# Reshaping a nanobody against a cupin protein

The target is a cupin domain-containing protein from Deinococcus malanensis.

Target sequence: MTSGSWVGATTMLEDTYSGKVAPTEHDQQPWQHHPYWQVARRDLIGALAGAQHCELSEQQAEPGGYVPIHHHDVEEIITVLSGTLSVMMDGQYFEMHAPSSVLIRPGVEHGWRNKSMSSATFLVYFPAQDPVSHWREPKARFEATSPQSELDSGLVACQLEFVRLERSLAG

Starting nanobody, numbered sequentially along the chain: QVQLQESGGGLVQAGGSLRLSCKASGILVSDSKTTWYRQAPGKERELVALIFIDGDRNTVDSVKGRFTISRDNVQNTVYLEMNNLKPEDTAVYYCNAVSREKRKQYWGQGTQVTVSS

Predicted complex (target, then binder):
């Protein structure tokens, strides 16, 4: 059934959005797996569902799964549906237990990991499509020392970028 | 070339203790998330214990209080200390490391632990 209307230039590619109201069945969406973060993602609401200014994904972190410290230029909402997610946000650490939500404001450095021994499932919402992730670089030390404790103090930091997976997993 | 080498397995009586080692080369355990898994015959591989780069760590409930993961950054080795062993702990134990620098995960070849009653 096609009954969509759209606003755009007549020379643009045809919009595939039909205007039909239908829910997205989460269990029918394909999972995408990060090769080593031990996190999977499936897209729920985005361009294919007719969204123009937002996206929603579901993510599943196995025990030990994580995303490195980063920030975005837009808000992010994380809602834990099952399990527990350990979060670092602006240098503070806390646990999110299902059900709970957190707002991450633009520019706020954050990352998360599943420290538990059960899977954690959560939703990630952005008021943008394909928001850029700005990964934190390890900072050079004032004295350029190598003692592990000084490099590792207070941070779960991993400066890793795989273009497709950065976009699809980090939220 | 990156390698992980497990050792320290063997045959032990129920109630006994073993210490497994995962020696790394080509990566630093201090810059890696390291996880011990185990797989019993005919069963799926299951997670046992993990330690993050910052030293935070956890173990599954079935071994909590009996197994402890730790690491020695000088020896570049991660350990699994296993106490009060039970026959159900019998498995091949594998070390997995996710290296921050290399952007890859690595597996050892495993070490057999057999607990007899």

Every structure and effect we discuss is predicted, and none rests on a binding measurement.

## Round 1: F52P

We begin in the binder's CDR2, where proline replaces F52, a ring resting against target G64, R113 and K115. The modelled interface deteriorates sharply, and the variant cannot be placed reliably on the target. Proline removes the aromatic surface and constrains the backbone, and either could be responsible. The starting design remains our incumbent, the best so far.

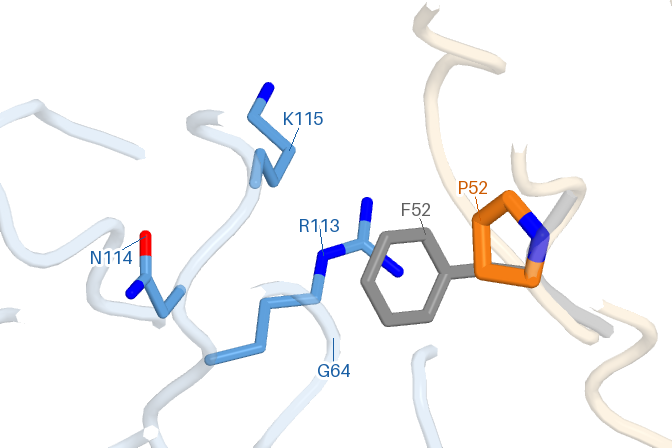
F52P overlaid on the earlier pose near target G64, R113 and K115, with the old side chain gray, the new one orange and target residues blue. Here and below, any dashes link polar atoms that lie close in one sampled model; the text counts only contacts that most of the models share.

## Round 2: R100D

Over in CDR3, aspartate replaces R100, which only grazes target Q159 and L160. Predicted binding is improved, and R100D joins the incumbent. The binder repositions, D100 hydrogen bonds to and lies against Y66 on a target strand, and binder K33 and V98 now reach that ring too. A short hydrogen bond acceptor seems to suit the tyrosine and let its neighbors close in.

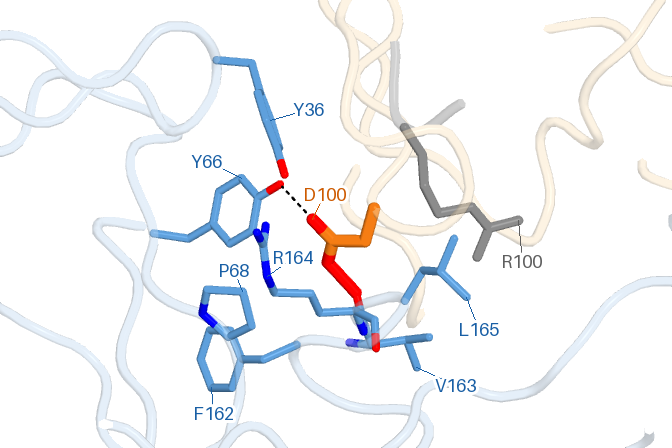
R100D with nearby target residues, including Y36, Y66 and P68.

## Round 3: E101Y+K104G

Now take two CDR3 replacements together, E101Y+K104G. Binder E101 leans on R141 in a target helix, while binder K104 brushes target Y36. The pair is computed to be favorable, so we keep both. In the adjusted pose, tyrosine still meets R141 and glycine remains marginal. The ring may offer better packing, or glycine may ease the loop's shape, but we cannot separate their contributions.

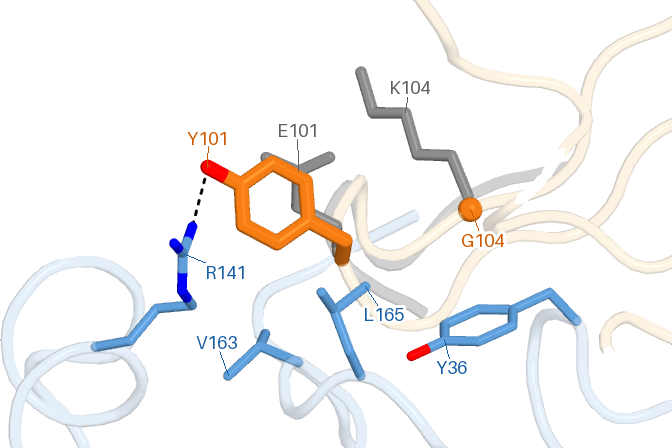
E101Y+K104G with target Y36, R141, V163 and L165.

## Round 4: G104L

What if that new glycine, scarcely in contact with target Y36, becomes leucine? The variant is less likely to bind, by the model, and glycine stays. Leucine engages Y36 no further, although binder Y37 gains a hydrogen bond to target Q38. The contacts do not explain the loss; perhaps the loop benefits from glycine's flexibility.

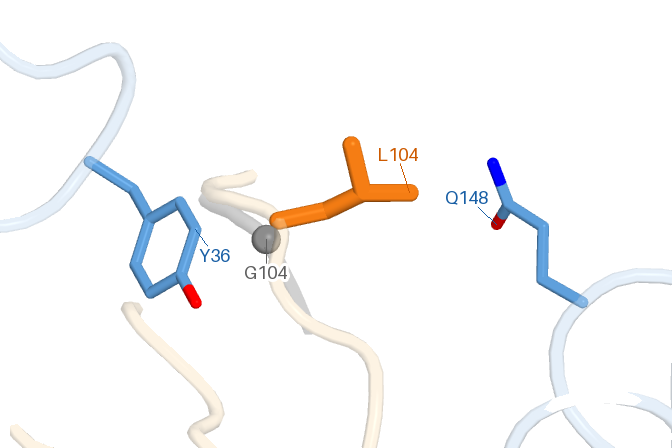
G104L with target Y36 and Q148.

## Round 5: S99N

S99 in CDR3 also skims target Y36, and here it becomes asparagine. Predicted binding is essentially unchanged, so the incumbent stands. The pose moves, but asparagine stays just as peripheral, consistent with one small polar residue standing in for another.

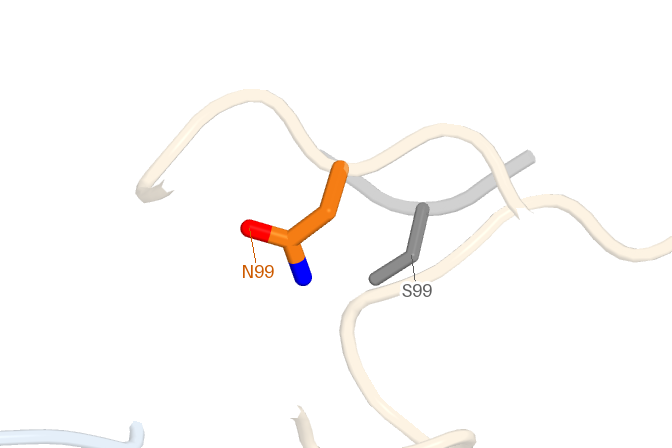
S99N, with no target residue close enough to draw.

## Round 6: Y101W

Next we enlarge binder Y101, which lies against target R141, to tryptophan. The replacement is computed to be about neutral, and we retain tyrosine. Tryptophan settles against neighboring target F142 instead, apparently trading one packing contact for another of similar worth.

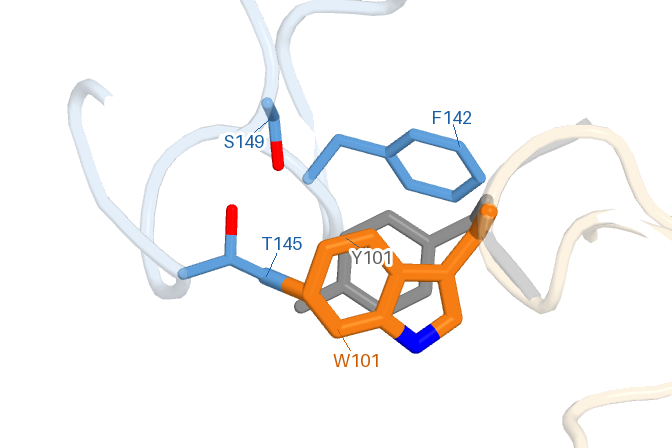
Y101W with target F142, T145 and S149.

## Round 7: L50K

Back in CDR2, lysine replaces L50, which nestles against M117 in a target loop. This is predicted to weaken binding greatly, with no dependable bound arrangement emerging, so leucine stays. Leucine and methionine make a natural nonpolar pair, and burying a charge there probably costs too much in lost hydration.

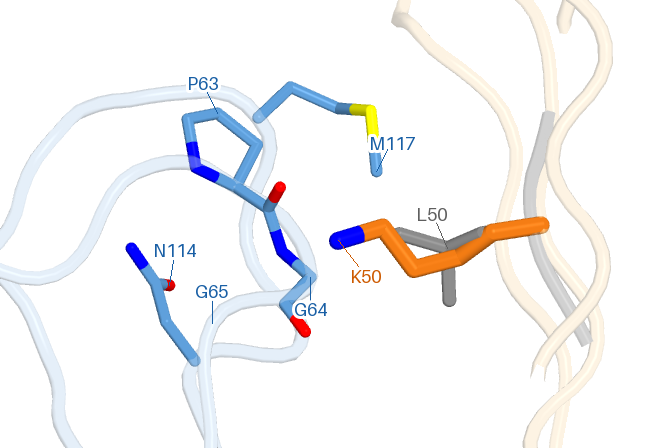
L50K overlaid on the earlier pose near target P63, G64 and M117.

## Round 8: S99I

We return to binder S99, at the fringe of target Y36, and try isoleucine. The modelled interface deteriorates, and we keep serine. Isoleucine finds no consistent partner on the target. Since asparagine is tolerated, a branched, nonpolar side chain may disturb the loop's conformation.

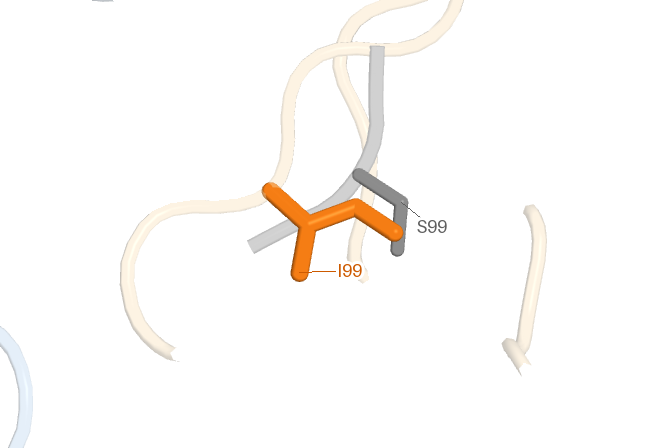
S99I, with no target residue within drawing range.

## Round 9: K33N

In CDR1, asparagine replaces K33. The lysine hydrogen bonds to target Q38 and the backbone of G64, and presses against G64 and Y66. This variant is more likely to bind, by the model, and becomes the incumbent. Yet asparagine loses both hydrogen bonds and only brushes G64 and Y66, so the contacts do not account for the gain. Possibly, accommodating a long, charged side chain costs more than its bonds repay.

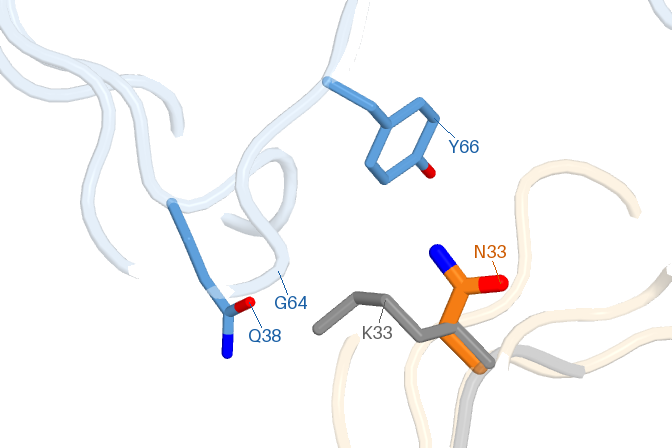
K33N with target Q38, G64 and Y66.

## Round 10: Q105R

Here arginine replaces CDR3's Q105, which hydrogen bonds to the backbone of target P35 and rests on target Y36. The modelled interface holds about level, and the incumbent stays. Arginine keeps the Y36 contact, meets target Q38 and forms a salt bridge with target E62. Losing the backbone bond may cancel those gains.

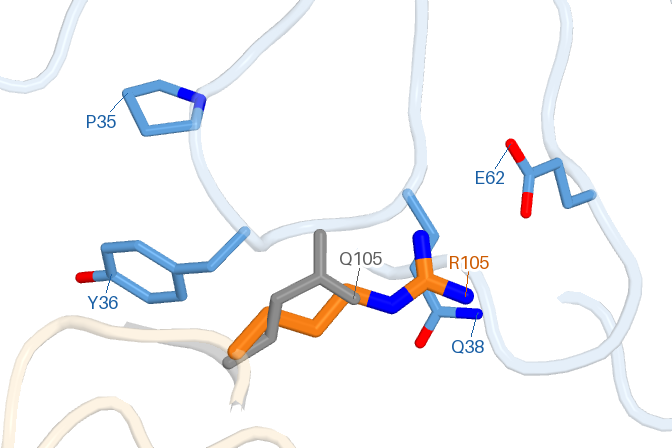
Q105R with target P35, Y36, Q38 and E62.

## Round 11: D54G

D54 in CDR2 forms a salt bridge with R113 on a target strand, and we cut it back to glycine. Predicted binding is reduced, so aspartate remains. As the binder moves, glycine grazes target V163 and R167, and binder I53 meets target Q159. These contacts seem a poor exchange for a charge pair.

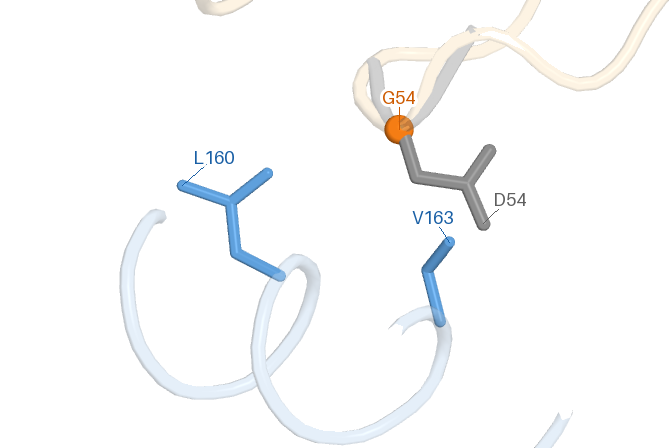
D54G with target L160 and V163.

## Round 12: R57S+Q105R

Now Q105R returns alongside R57S. Binder R57, in CDR2, has no lasting target contact, while binder Q105 engages target Y36 and the P35 backbone. Together they leave predicted binding about unchanged, and neither is adopted. Serine likewise finds no partner, and arginine lies against target Y36 and Q38, this time without the E62 salt bridge. That bridge therefore looks unreliable.

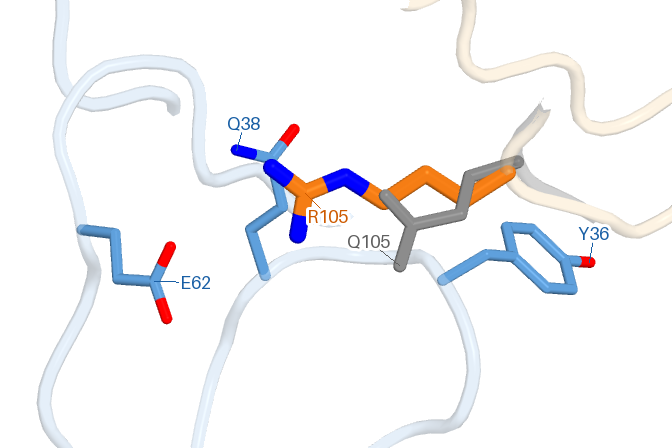
Q105R, from R57S+Q105R, with target Y36, Q38 and E62.

## Round 13: D56N

Consider CDR2's D56, which forms salt bridges with both R113 and K115 of the target. Asparagine keeps its size and removes its charge. The replacement is computed to be unfavorable and is set aside. Both bridges disappear, leaving a faint contact with K115, which suggests that the negative charge itself matters.

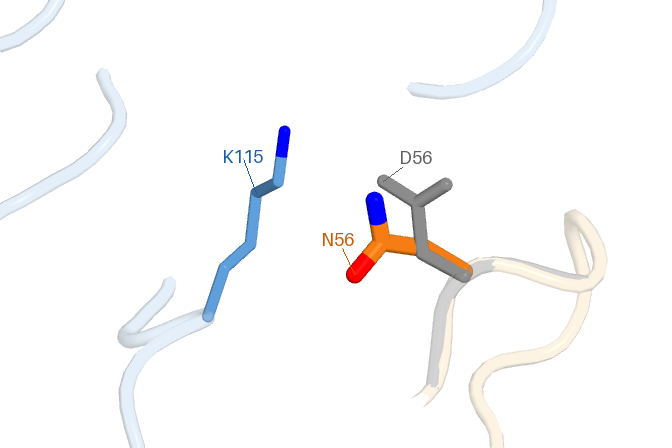
D56N with target K115.

## Round 14: F52Y

Tyrosine adds just a hydroxyl to binder F52, the ring against target G64, R113 and K115. The variant is far less likely to bind, by the model, so phenylalanine stays. Tyrosine gains hydrogen bonds to the target backbone at G64 and N114 but leaves R113. In CDR3, V98 trades target Y66 for Q38, D100 loses a hydrogen bond to target W37, and Q105 comes off target Y36. Satisfying the hydroxyl plausibly pulls the wider interface out of register.

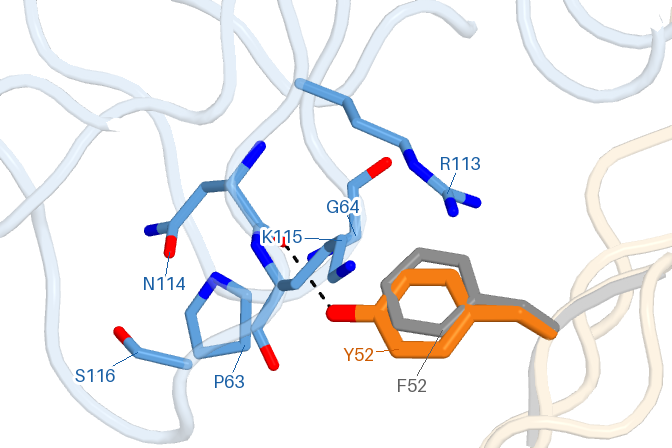
F52Y with target residues including G64, R113, N114 and K115.

## Round 15: D100R

Suppose we restore arginine at binder position 100. The incumbent's aspartate hydrogen bonds to target W37 and Y66 and sits against the latter. Predicted binding is sharply reduced, and we keep aspartate. Arginine merely skims target L160, and binder Q105 loses its bond to the target P35 backbone. As in round 2, aspartate appears to anchor CDR3.

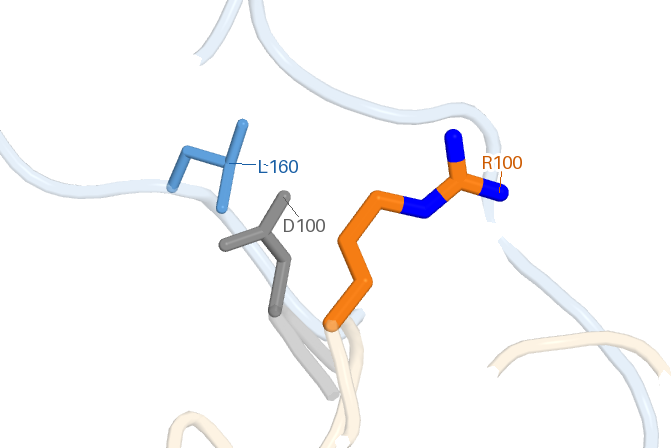
D100R with target L160.

## Round 16: N58T

Threonine now replaces CDR2's N58, which hydrogen bonds to the backbone of target K115 and touches target M117. This is predicted to weaken binding, so the incumbent holds. Threonine keeps the M117 contact but loses the bond; binder L50 and V60 also leave M117, and binder D100 loses target W37. Asparagine's longer polar reach probably helps seat the whole patch.

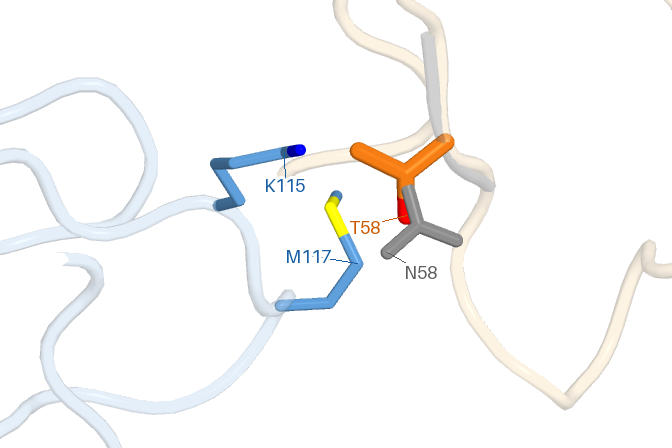
N58T with target K115 and M117.

## Round 17: F52Y+D56T

With F52Y+D56T, we alter both the CDR2 ring against target G64, R113 and K115 and the aspartate paired with those two basic residues. The modelled interface deteriorates severely, and neither replacement is kept. Tyrosine contacts G64 and R113, while threonine hardly reaches K115. Binder V98 leaves target Y66, though binder Q105 gains a hydrogen bond to target Q38. The lost salt bridges may contribute, but F52Y alone already carries a large predicted penalty.

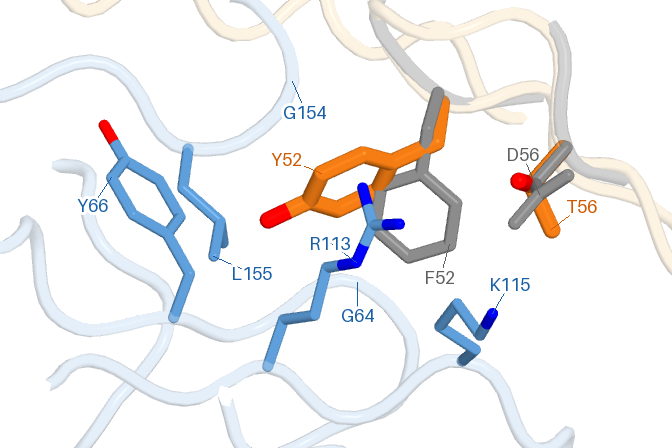
F52Y+D56T with target residues including G64, Y66, R113 and K115.

## Round 18: D100L

Leucine, similarly shaped but nonpolar, replaces binder D100, the hydrogen bond partner of target W37 and Y66. This is computed to be strongly unfavorable, and aspartate stays. Leucine still rests on Y66 but cannot make either bond. Binder Q105 loses target P35 and Y36, while binder Y101 picks up target V156. Packing alone seems insufficient here.

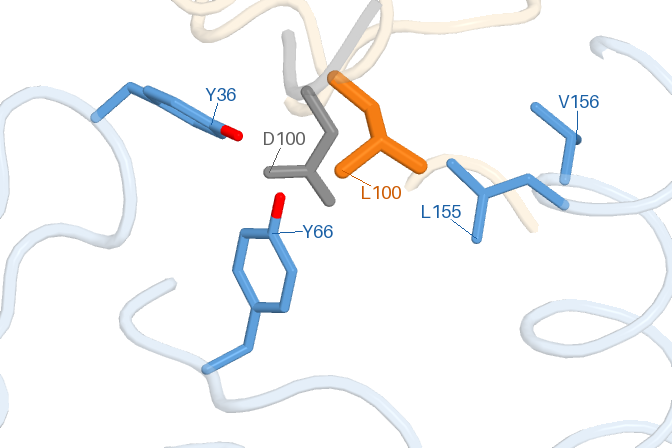
D100L with target Y36, Y66, L155 and V156.

## The resulting design

Our best design carries K33N+R100D+E101Y+K104G. Its predicted binding is greatly improved over the start, and its interface is modelled with confidence.

Final sequence: QVQLQESGGGLVQAGGSLRLSCKASGILVSDSNTTWYRQAPGKERELVALIFIDGDRNTVDSVKGRFTISRDNVQNTVYLEMNNLKPEDTAVYYCNAVSDYKRGQYWGQGTQVTVSS

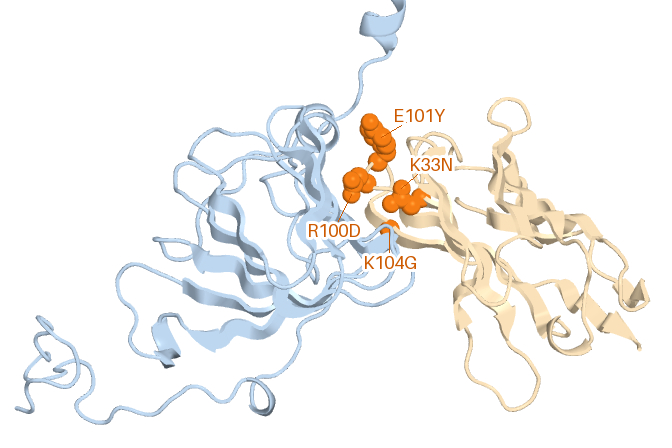
The final complex, with the target pale blue, the binder pale orange and side chains that differ from the start as orange spheres.

## What this target wants from a binder

Around CDR2, the predictions favor phenylalanine at binder position 52, against target G64, R113 and K115, with aspartates at 54 and 56 meeting the target's positive charges. They also favor asparagine at 58, bonded to the K115 backbone. Binder L47, L50 and V60 cover the nonpolar patch of target P63 and M117, although of those three only L50 is tested.

In CDR3, the strongest predicted preference is aspartate at 100, hydrogen bonding to target W37 and Y66. Binder V98, R103 and Q105 gather around target Y36, and binder Y101 ends up against target P138 and F142. Tyrosine and tryptophan serve about equally at 101. Among the binder's peripheral positions, the predictions favor a small polar residue at 99, glycine over leucine at 104, and asparagine over lysine at 33.

They argue against giving the binder lysine at 50, proline or tyrosine at 52, uncharged residues at 54 or 56, threonine at 58, isoleucine at 99, and arginine or leucine at 100. They also suggest that we judge any new hydrogen bond by what happens to the rest of the interface when it forms.